# Side-chain substitutions in a minibinder against a bacterial outer membrane lipoprotein-sorting protein

The target, an outer membrane lipoprotein-sorting protein: MTWGGRASRGRWIVLLAALLLTSATVPSGAQEGSDKKALEIVQRTIAAYGGEASVYLLRQRGQLRGFVKAYLEDGSTREGEITIRFLHRLEKQDELRQVELRFPNAPTLIITYDGERVWGTENGAPIVLRLRTEAAFRAELKHNYEALLRYREYKAQVKYVGREKRSGIDVDVLDLVRPDGSTTRYFISARTFRILHLEYDVTVPLVNRPIRFRDSFYDFRVVQTTLVPYRTERYEDGRLVQEIRFTEVAYGMQIEESQFRPPGS

The starting binder, 87 residues long: MKFKSAKEARDYLFKLHVNIYMKNFGMPLPEDGFDVTDEEFEEIVKDAYETVTTPRQKNFVKSFHKNHKIKKELGYEQLFSDSDELR

Predicted complex (target, then binder):
């Protein structure tokens, strides 16, 4: 009922994202190489997440906050706080993203993609990101559930792979293939059209073996006319490595490109 | 309804989207909210389509219309109910 007060101040003010309608780019190439069945499923998935207005206008920018649990190779866990800020740039076909991690007794880690570079800081001081960390962060910019909803923006093709049954639930499996050939595999409920899992390979520089990532989505809630998974899990080569539980999700905030640059650097 | 620009049409469609969504979930409408009949909805979408000019804008309006039809056909409660989790 918190939404229901006439006093949902501010939320309606931030709903306007005028820039999306000025582009003349036609995503015809994406549709030409796409399967008709895959496109029909994606259209229903987009509708399940609120439709084109939610995807391109509401979800263009925002902030998510919550808790993160890291599962270490020795079987121990670390728990901390996570804040994610993002801005989709339609004409650049990319997503500016900043992830802030706060673990007890550790410096605050911030990893940022600013449109040119991925870079990190600890307590405001620049650090050199480990190659695996940077590779995973860059892969997440490309391989996420939002990318399927935005396939036209990325000029990507959608391909139908098949139908599977998992724990008594029918899922349709789709591949999103970007112009550069990179592929994300999506597992979509045939009943609700929600993206339940996605999979992709991450190649780390100087390492010859790709790592298979799987992201799984749970605890779907409605936020501001769109559907959001409040709990996510990440597996690397079949091992659970991370869980995120969001507590706050807000779209349409006043977020500008300059906010992804270090102040006065 | 007649729109003066592509921006005005887009802004109105987004406002309409929010109003329809909130009404379907029994939530209070925004302070400047409104309601439309099915016939009014179709006219608004038609007017928006005729106002916008670029292929991207026209695709947005067509997809907006189609997504609304899909949501009505499948049911807002079914699409947005807690459901199925894995297993």
């Amino acid at each position: 009922m918190t939404w229901g007060g006439r006093a949902s101040r501010g939320r309606w003010i931030v709903l306007l994202a005028a820039l999306l309608l000025t582009s003349a780019t036609v995503p015809s190439g994406a549709q030409e190489g796409s399967d008709k069945k895959a496109l029909e499923i994606v259209q229903r998935t987009i509708a399940a997440y609120g439709g084109e207005a939610s995807v391109y206008l509401l979800r263009q920018r925002g902030q998510l906050r919550g808790f993160v649990k890291a599962y270490l190779e020795d079987g121990s866990t670390r728990e901390g706080e996570i804040t994610i800020r993002f801005l989709h740039r339609l004409e650049k076909q990319d997503e500016l993203r900043q992830v802030e991690l706060r673990f007890p007794n550790a410096p605050t880690l911030i990893i940022t993609y600013d449109g040119e570079r991925v870079w990190g800081t600890e307590n405001g001081a620049p650090i050199v990101l480990r190659l695996r960390t940077e590779a995973a962060f860059r892969a997440e910019l490309k391989h996420n559930y939002e990318a399927l909803l935005r396939y036209r923006e990325y000029k990507a093709q959608v391909k139908y792979v098949g139908r599977e049954k998992r724990s008594g639930i029918d899922v349709d499996v789709l591949d999103l293939v970007r112009p550069d050939g990179s592929t994300t595999r999506y597992f979509i409920s045939a009943r609700t059209f929600r993206i339940l899992h996605l999979e992709y390979d991450v190649t780390v520089p100087l390492v010859n073996r790709p790592i298979r990532f799987r992201d799984s989505f749970y605890d779907f809630r409605v936020v501001q006319t769109t559907l959001v998974p409040y709990r996510t899990e990440r597996y690397e080569d079949g091992r659970l490595v991370q869980e995120i539980r969001f507590t706050e999700v807000a779209y349409g905030m006043q977020i500008e490109e300059s906010q992804f640059r270090p102040p006065g650097s | 309804m007649k729109f003066k620009s592509a921006k005005e049409a887009r802004d109105y469609l987004f406002k309409l989207h929010v109003n329809i969504y909130m009404k379907n979930f029994g939530m209070p409408l925004p302070e400047d909210g409104f309601d439309v009949t099915d016939e009014e909805f179709e006219e608004i979408v038609k007017d928006a389509y005729e106002t916008v000019t670029t292929p991207r804008q026209k695709n947005f309006v067509k997809s907006f219309h189609k997504n609304h039809k899909i949501k009505k056909e499948l049911g807002y409660e079914q699409l947005f109910s807690d459901s199925d989790e894995l297993r």

The site centres on a largely helical stretch of the target, from Gln43 to Leu58. Small residues there (Ala47, Ala48, Gly50, Gly51 and Ala53) let a partner approach the backbone, beside the larger hydrophobic Leu57 and Leu58. The target's Arg191 to Arg194 loop, Val222 and Thr225 extend the surface. The binder meets it with helices 1, 3 and 4 and its C-terminal tail.

All structures and binding outcomes here come from computation, not experiment. Each trial is made on, and compared with, the best design so far, called the template.

1. Changing phenylalanine 60 to leucine is predicted to impair binding severely. In the template, this helix 3 residue lies against the target's Glu52, Ala53 and Leu57. With leucine, the binder cannot be placed reliably. Leucine is hydrophobic but smaller and branched, so it probably cannot cover the patch as a flat ring does.

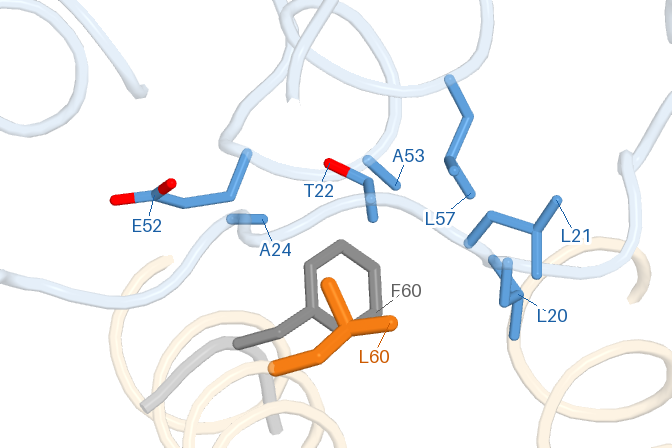
Phenylalanine 60 to leucine, with the old side chain gray, the new one orange, and target residues, including Glu52, Ala53 and Leu57, blue. These views use one predicted model apiece and draw its polar contacts as dashes; the text goes by what most predictions agree on, which may be fewer bonds.

2. Substituting the same position, phenylalanine 60 to methionine, also greatly impairs predicted binding. Again no dependable arrangement of the complex emerges. A flexible hydrophobic chain fails to replace the ring just as a branched one does, suggesting that size and shape matter here. Phe60 stays.

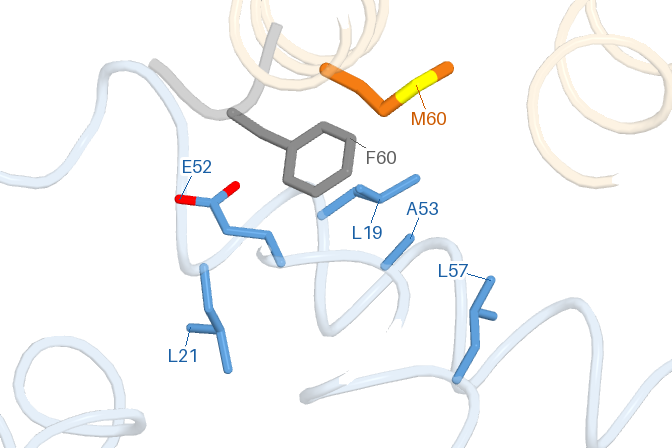
Phenylalanine 60 to methionine, near the target's Glu52, Ala53 and Leu57.

3. This trial combines histidine 17 to glutamate with phenylalanine 80 to aspartate, and is predicted to impair binding sharply. The binder's His17, in helix 1, touches the target's Ala53 and hydrogen-bonds to its Ser54 and Thr225. Phe80, in helix 4, rests on the target's Val222 and Leu227. The variant's position is uncertain. Partly burying a carboxylate could be costly at either place, but the two effects cannot be separated.

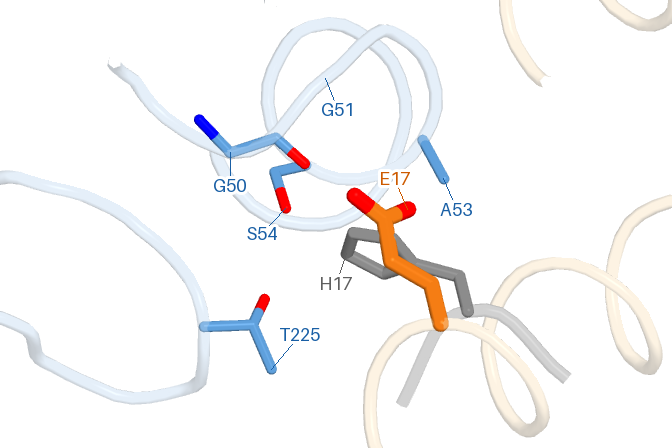
Histidine 17 to glutamate, with the target's Ala53, Ser54 and Thr225.

4. Together, valine 18 to alanine and arginine 56 to aspartate are predicted to impair binding. The binder's Val18 contacts the target's Trp12, while its Arg56 only grazes the target's Leu20, Ser23 and Leu90. No trustworthy placement is found for the variant. Either the smaller hydrophobic surface or the charge reversal could be responsible.

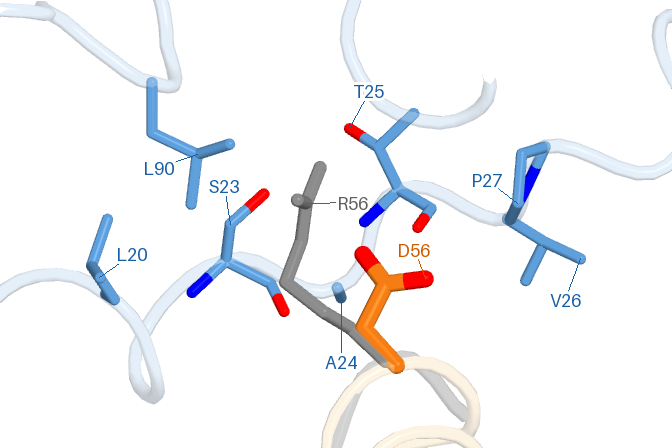
Arginine 56 to aspartate, overlaid on the template's pose, near the target's Leu20, Ser23 and Leu90.

5. Predicted binding is impaired when valine 18 to phenylalanine accompanies asparagine 67 to valine. The binder shifts, and its residue 18 exchanges the target's Trp12 for Thr225. Val67 keeps the asparagine's contact with the target's Gly51 and adds Ala47, but the binder's Arg10 leaves the target's Leu57 and its Phe80 leaves Leu227. New hydrophobic contacts may not repay what a rearrangement costs elsewhere.

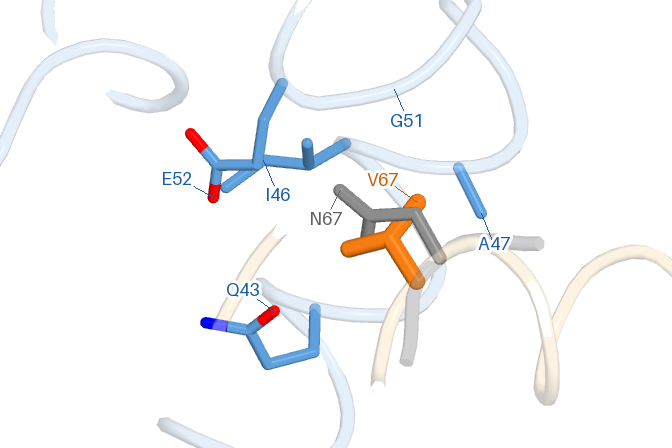
Asparagine 67 to valine, beside the target's Gln43, Ala47 and Gly51.

6. The substitution of arginine 10 to glutamate is predicted to improve binding. Arg10, in helix 1, hydrogen-bonds to the backbone of the target's Ala17 and leans on its Leu21 and Leu57, whereas Glu10 only brushes Leu57. These local losses do not explain the gain. It may arise along helix 3, where Phe60, Asn67 and Leu74 now reach the target's Tyr56, Ala47 and Arg44, respectively, although some other packing is lost. Glu10 enters the template.

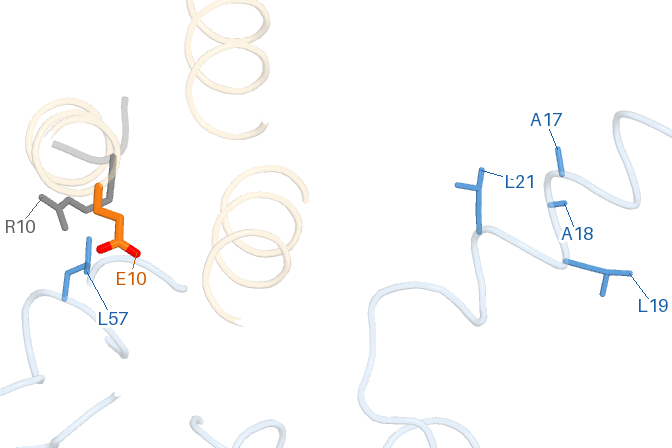
Arginine 10 to glutamate, with the target's Ala17, Leu21 and Leu57.

7. Pairing leucine 74 to alanine with glutamate 85 to leucine is predicted to impair binding. The binder's Leu74 sits against the target's Arg44 and Phe193, and alanine scarcely reaches Arg44. In the tail, Glu85 touches the target's Tyr218, while Leu85 finds no lasting partner. The binder also shifts. Loss of hydrophobic packing at position 74 is a plausible cause, though this trial does not isolate it.

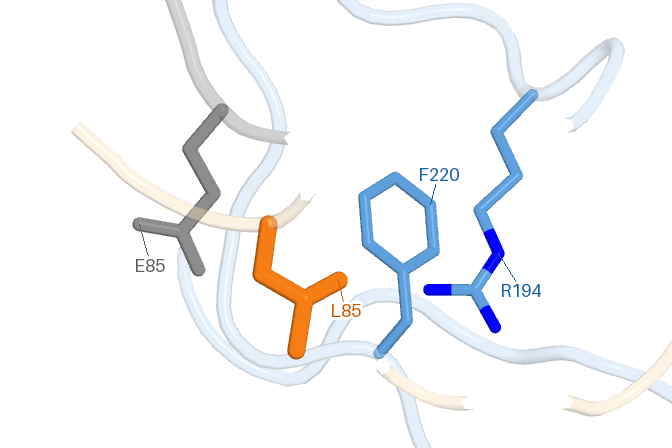
Glutamate 85 to leucine, with the old binder overlaid on the new pose, near the target's Arg194 and Phe220.

8. Changing phenylalanine 64 to arginine is predicted to impair binding greatly. Phe64, a turn along helix 3 from Phe60, covers the target's Ala53, and the variant has no reliable docking position. An alanine methyl group suits a nonpolar ring but offers nothing to a charge, which probably makes arginine hard to accommodate.

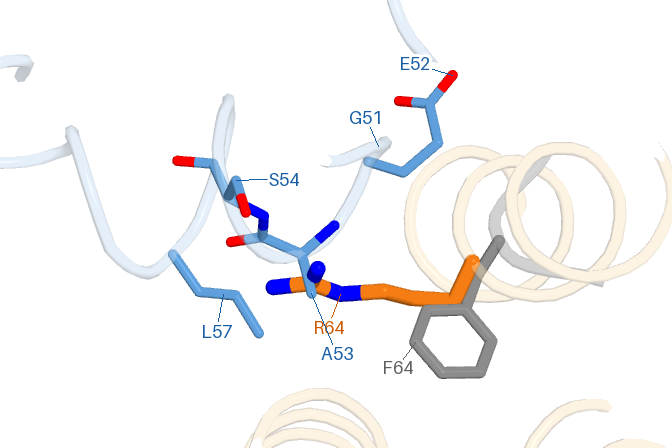
Phenylalanine 64 to arginine, overlaid on the template's pose, by the target's Glu52, Ala53 and Ser54.

9. With isoleucine 70 to tyrosine, predicted binding is impaired. Both side chains lie along the target's Gln43 and Arg44, but the binder moves and its Leu74 loses Arg44. In the tail, Asp84 gives up a hydrogen bond to the target's Ser189, while Glu85 forms bonds to that serine and to Thr192. The longer ring seems to disturb its neighbours without finding a new partner itself.

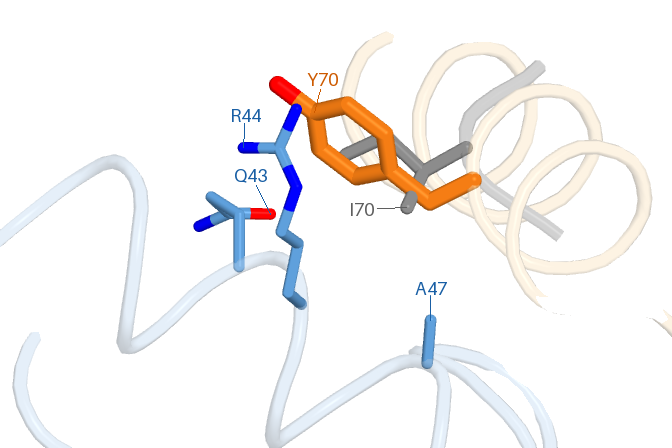
Isoleucine 70 to tyrosine, against the target's Gln43, Arg44 and Ala47.

10. The substitution of lysine 71 to valine is predicted to impair binding. Lys71, in helix 3, lies across the target's Ala47 and hydrogen-bonds to the backbone of Gly50. Valine holds neither contact, and in the shifted complex the binder's Phe60 and Phe64 lose the target's Tyr56 and Ala53, respectively. Lysine probably suits this spot because it carries a hydrogen-bond donor at the end of a long hydrocarbon chain.

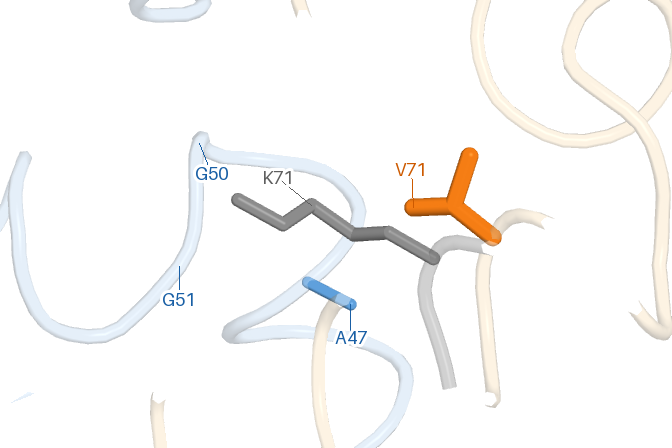
Lysine 71 to valine, with the target's Ala47, Gly50 and Gly51.

11. Changing phenylalanine 25 to leucine is predicted to improve binding greatly. Neither side chain at this helix 1 position keeps contact with the target, so direct contacts do not explain the result. The binder settles differently: its Phe80 reaches the target's Gly50, and the backbone of its Ser83 hydrogen-bonds to the target's Arg194, while some tail contacts lapse. Altered packing within the binder may be responsible. The template now carries Glu10 and Leu25.

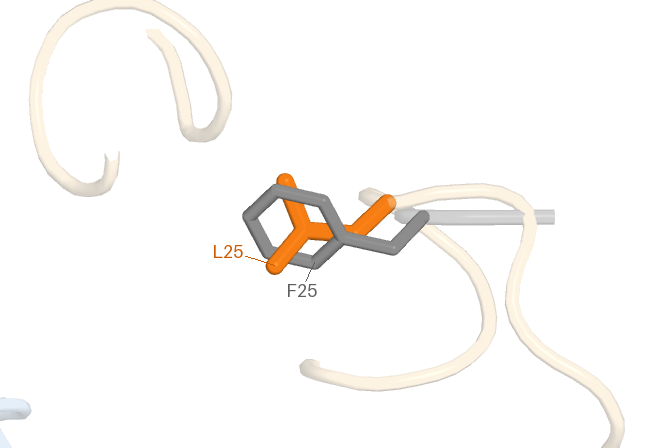
Phenylalanine 25 to leucine, with no target residue near enough to show.

12. Made together, serine 63 to glycine and glutamate 85 to glycine are predicted to improve binding. Ser63, in helix 3, rests on the target's Glu52, which glycine hardly reaches. By now the binder's Glu85 touches the target's Ile169, hydrogen-bonds to Ser189 and Thr192, and forms a salt bridge with Arg191. Gly85 does none of this, but the pose shifts, and the binder's Asp82 takes up the salt bridge. Backbone hydrogen bonds also form from Asp82 and Ser83 to the target's Arg194 and Arg191, respectively. A more flexible tail may allow this, though neither substitution can be credited alone. Both join the template.

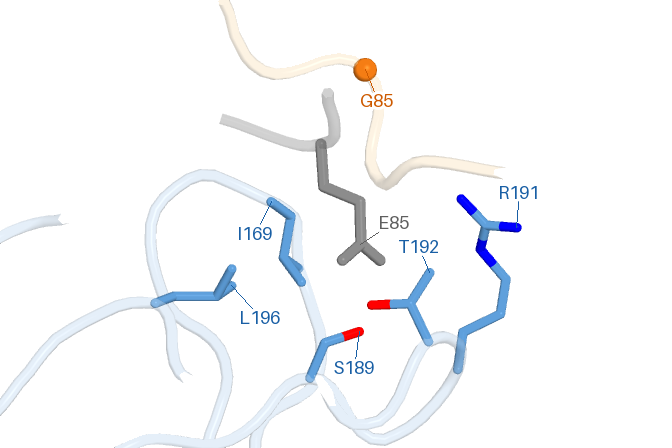
Glutamate 85 to glycine, near the target's Ile169, Ser189, Arg191 and Thr192.

13. Changing asparagine 67 to tryptophan is predicted to impair binding severely. The binder's Asn67 fits against the target's Ala47 and Gly51 and hydrogen-bonds to the backbone of Gln43. Tryptophan adds contact with the target's Gly50 but forfeits that bond. The binder moves, and its Lys71 loses both Ala47 and Gly50. The indole is probably too bulky for so close an approach.

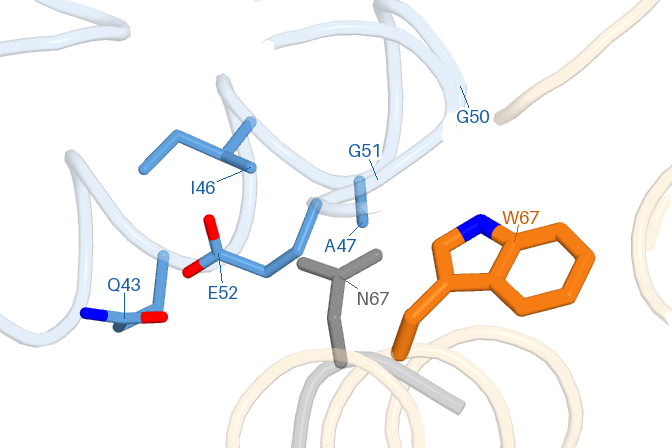
Asparagine 67 to tryptophan, among the target's Gln43, Ala47, Gly50 and Gly51.

14. This trial joins lysine 2 to tryptophan with arginine 56 to phenylalanine, and impairs predicted binding. Binder residue 2 has no stable target contact in either form. The binder's Arg56 now lies on the target's Leu90 and forms a salt bridge with Glu91. Phenylalanine keeps Leu90 and adds the target's Tyr56 and Glu153, but cannot pair with a charge. The lost salt bridge is a likely cause, although an indirect effect of Trp2 remains possible.

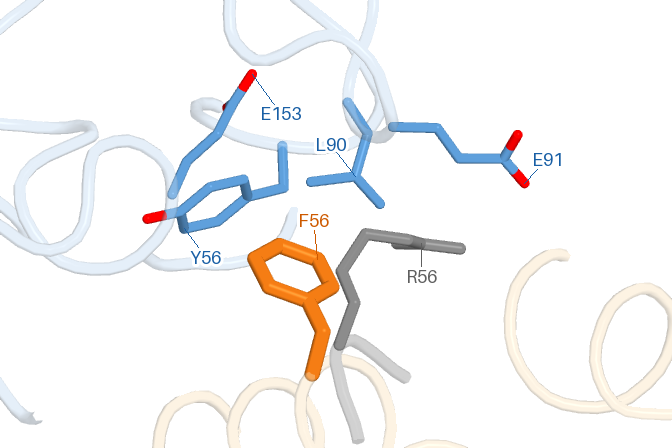
Arginine 56 to phenylalanine, with the target's Tyr56, Leu90, Glu91 and Glu153.

15. Arginine 56 to histidine, combined with phenylalanine 64 to tryptophan, is predicted to impair binding. The binder's His56 still touches the target's Leu90 but makes no salt bridge with Glu91. Its Trp64 spreads from the target's Ala53 onto Glu52, while its Glu10 and Ser83 lose their contacts with the target's Leu57 and Arg191. The missing charge pair, the larger ring, or both could account for the decline.

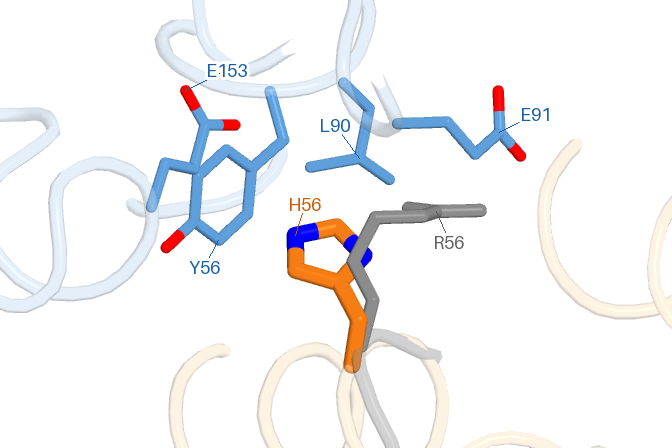
Arginine 56 to histidine, beside the target's Tyr56, Leu90, Glu91 and Glu153.

16. Changing serine 81 to glycine leaves predicted binding essentially unchanged. Neither residue at this helix 4 position steadily engages the target. The binder shifts: its Asp82 and Ser83 release the target's Arg191 and Arg194, and its Arg87 meets the target's Tyr218. The tail may therefore have several arrangements of similar value. The template keeps Ser81.

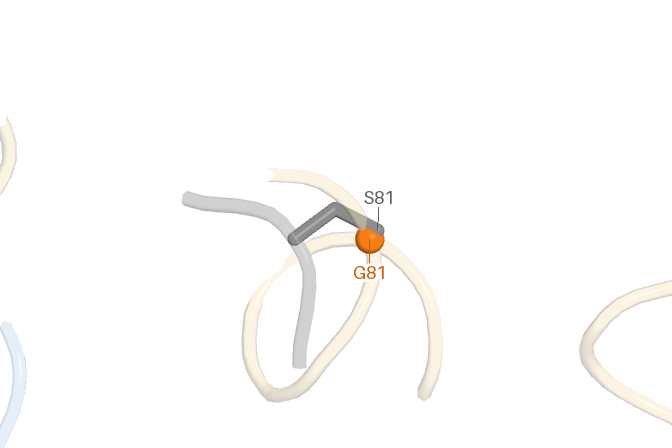
Serine 81 to glycine, with the old binder overlaid on the new pose and no target residue close enough to show.

17. Glutamate 73 to leucine together with leucine 79 to glycine is predicted to impair binding sharply. The binder's Glu73 has no persistent target contact, whereas its Leu79 covers the target's Ala47 and Ala48. The variant cannot be positioned with confidence. Glycine removes a hydrophobic side chain and may loosen helix 4, making it the likelier cause, but Leu73 could contribute.

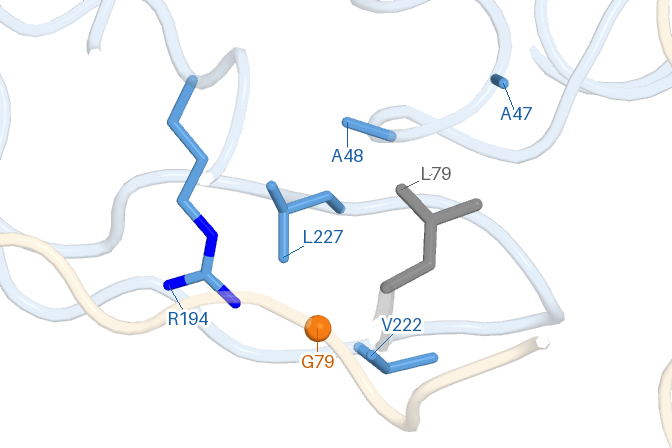
Leucine 79 to glycine, overlaid on the template's pose, near the target's Ala47, Ala48 and Arg194.

The best design overall is the template from trial 12, which is predicted to bind far better than the start and has a confidently modelled interface. It carries arginine 10 to glutamate, phenylalanine 25 to leucine, serine 63 to glycine and glutamate 85 to glycine.

Its sequence: MKFKSAKEAEDYLFKLHVNIYMKNLGMPLPEDGFDVTDEEFEEIVKDAYETVTTPRQKNFVKGFHKNHKIKKELGYEQLFSDSDGLR

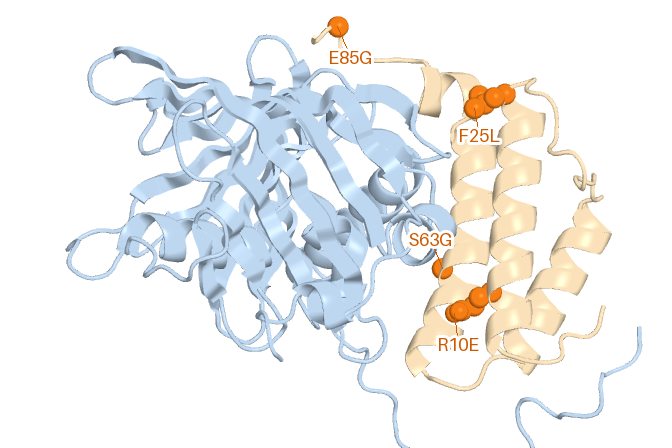
The whole final complex, with the target pale blue, the binder pale orange, and side chains that differ from the start as orange spheres.

Against this target, the predictions favor a binder whose helix 3 fits closely along the target's Gln43 to Leu58 stretch. Single substitutions give the clearest evidence. They support phenylalanine at binder positions 60 and 64, over the target's Ala53 patch, and isoleucine rather than tyrosine at 70. They also support a compact asparagine at 67 and a long lysine at 71, both hydrogen-bonding to the target's backbone.

Paired substitutions give less certain support for keeping the binder's His17 as a hydrogen-bond partner of the target's Ser54 and Thr225, a positive Arg56 opposite the target's Glu91, and hydrophobic side chains at binder positions 74, 79 and 80. The predictions also favor Glu10, Leu25 and the Gly63 and Gly85 pair in the binder, apparently through how it settles as a whole. Its tail can meet the target's Arg191 to Arg194 loop in more than one way.

The changes to avoid, on these predictions, are aliphatic replacements for the binder's Phe60, new charges against the target's nonpolar patches, bulky rings at binder positions 67 and 70, and shortening of the side chains that reach the target from 71 and, probably, 74 and 79.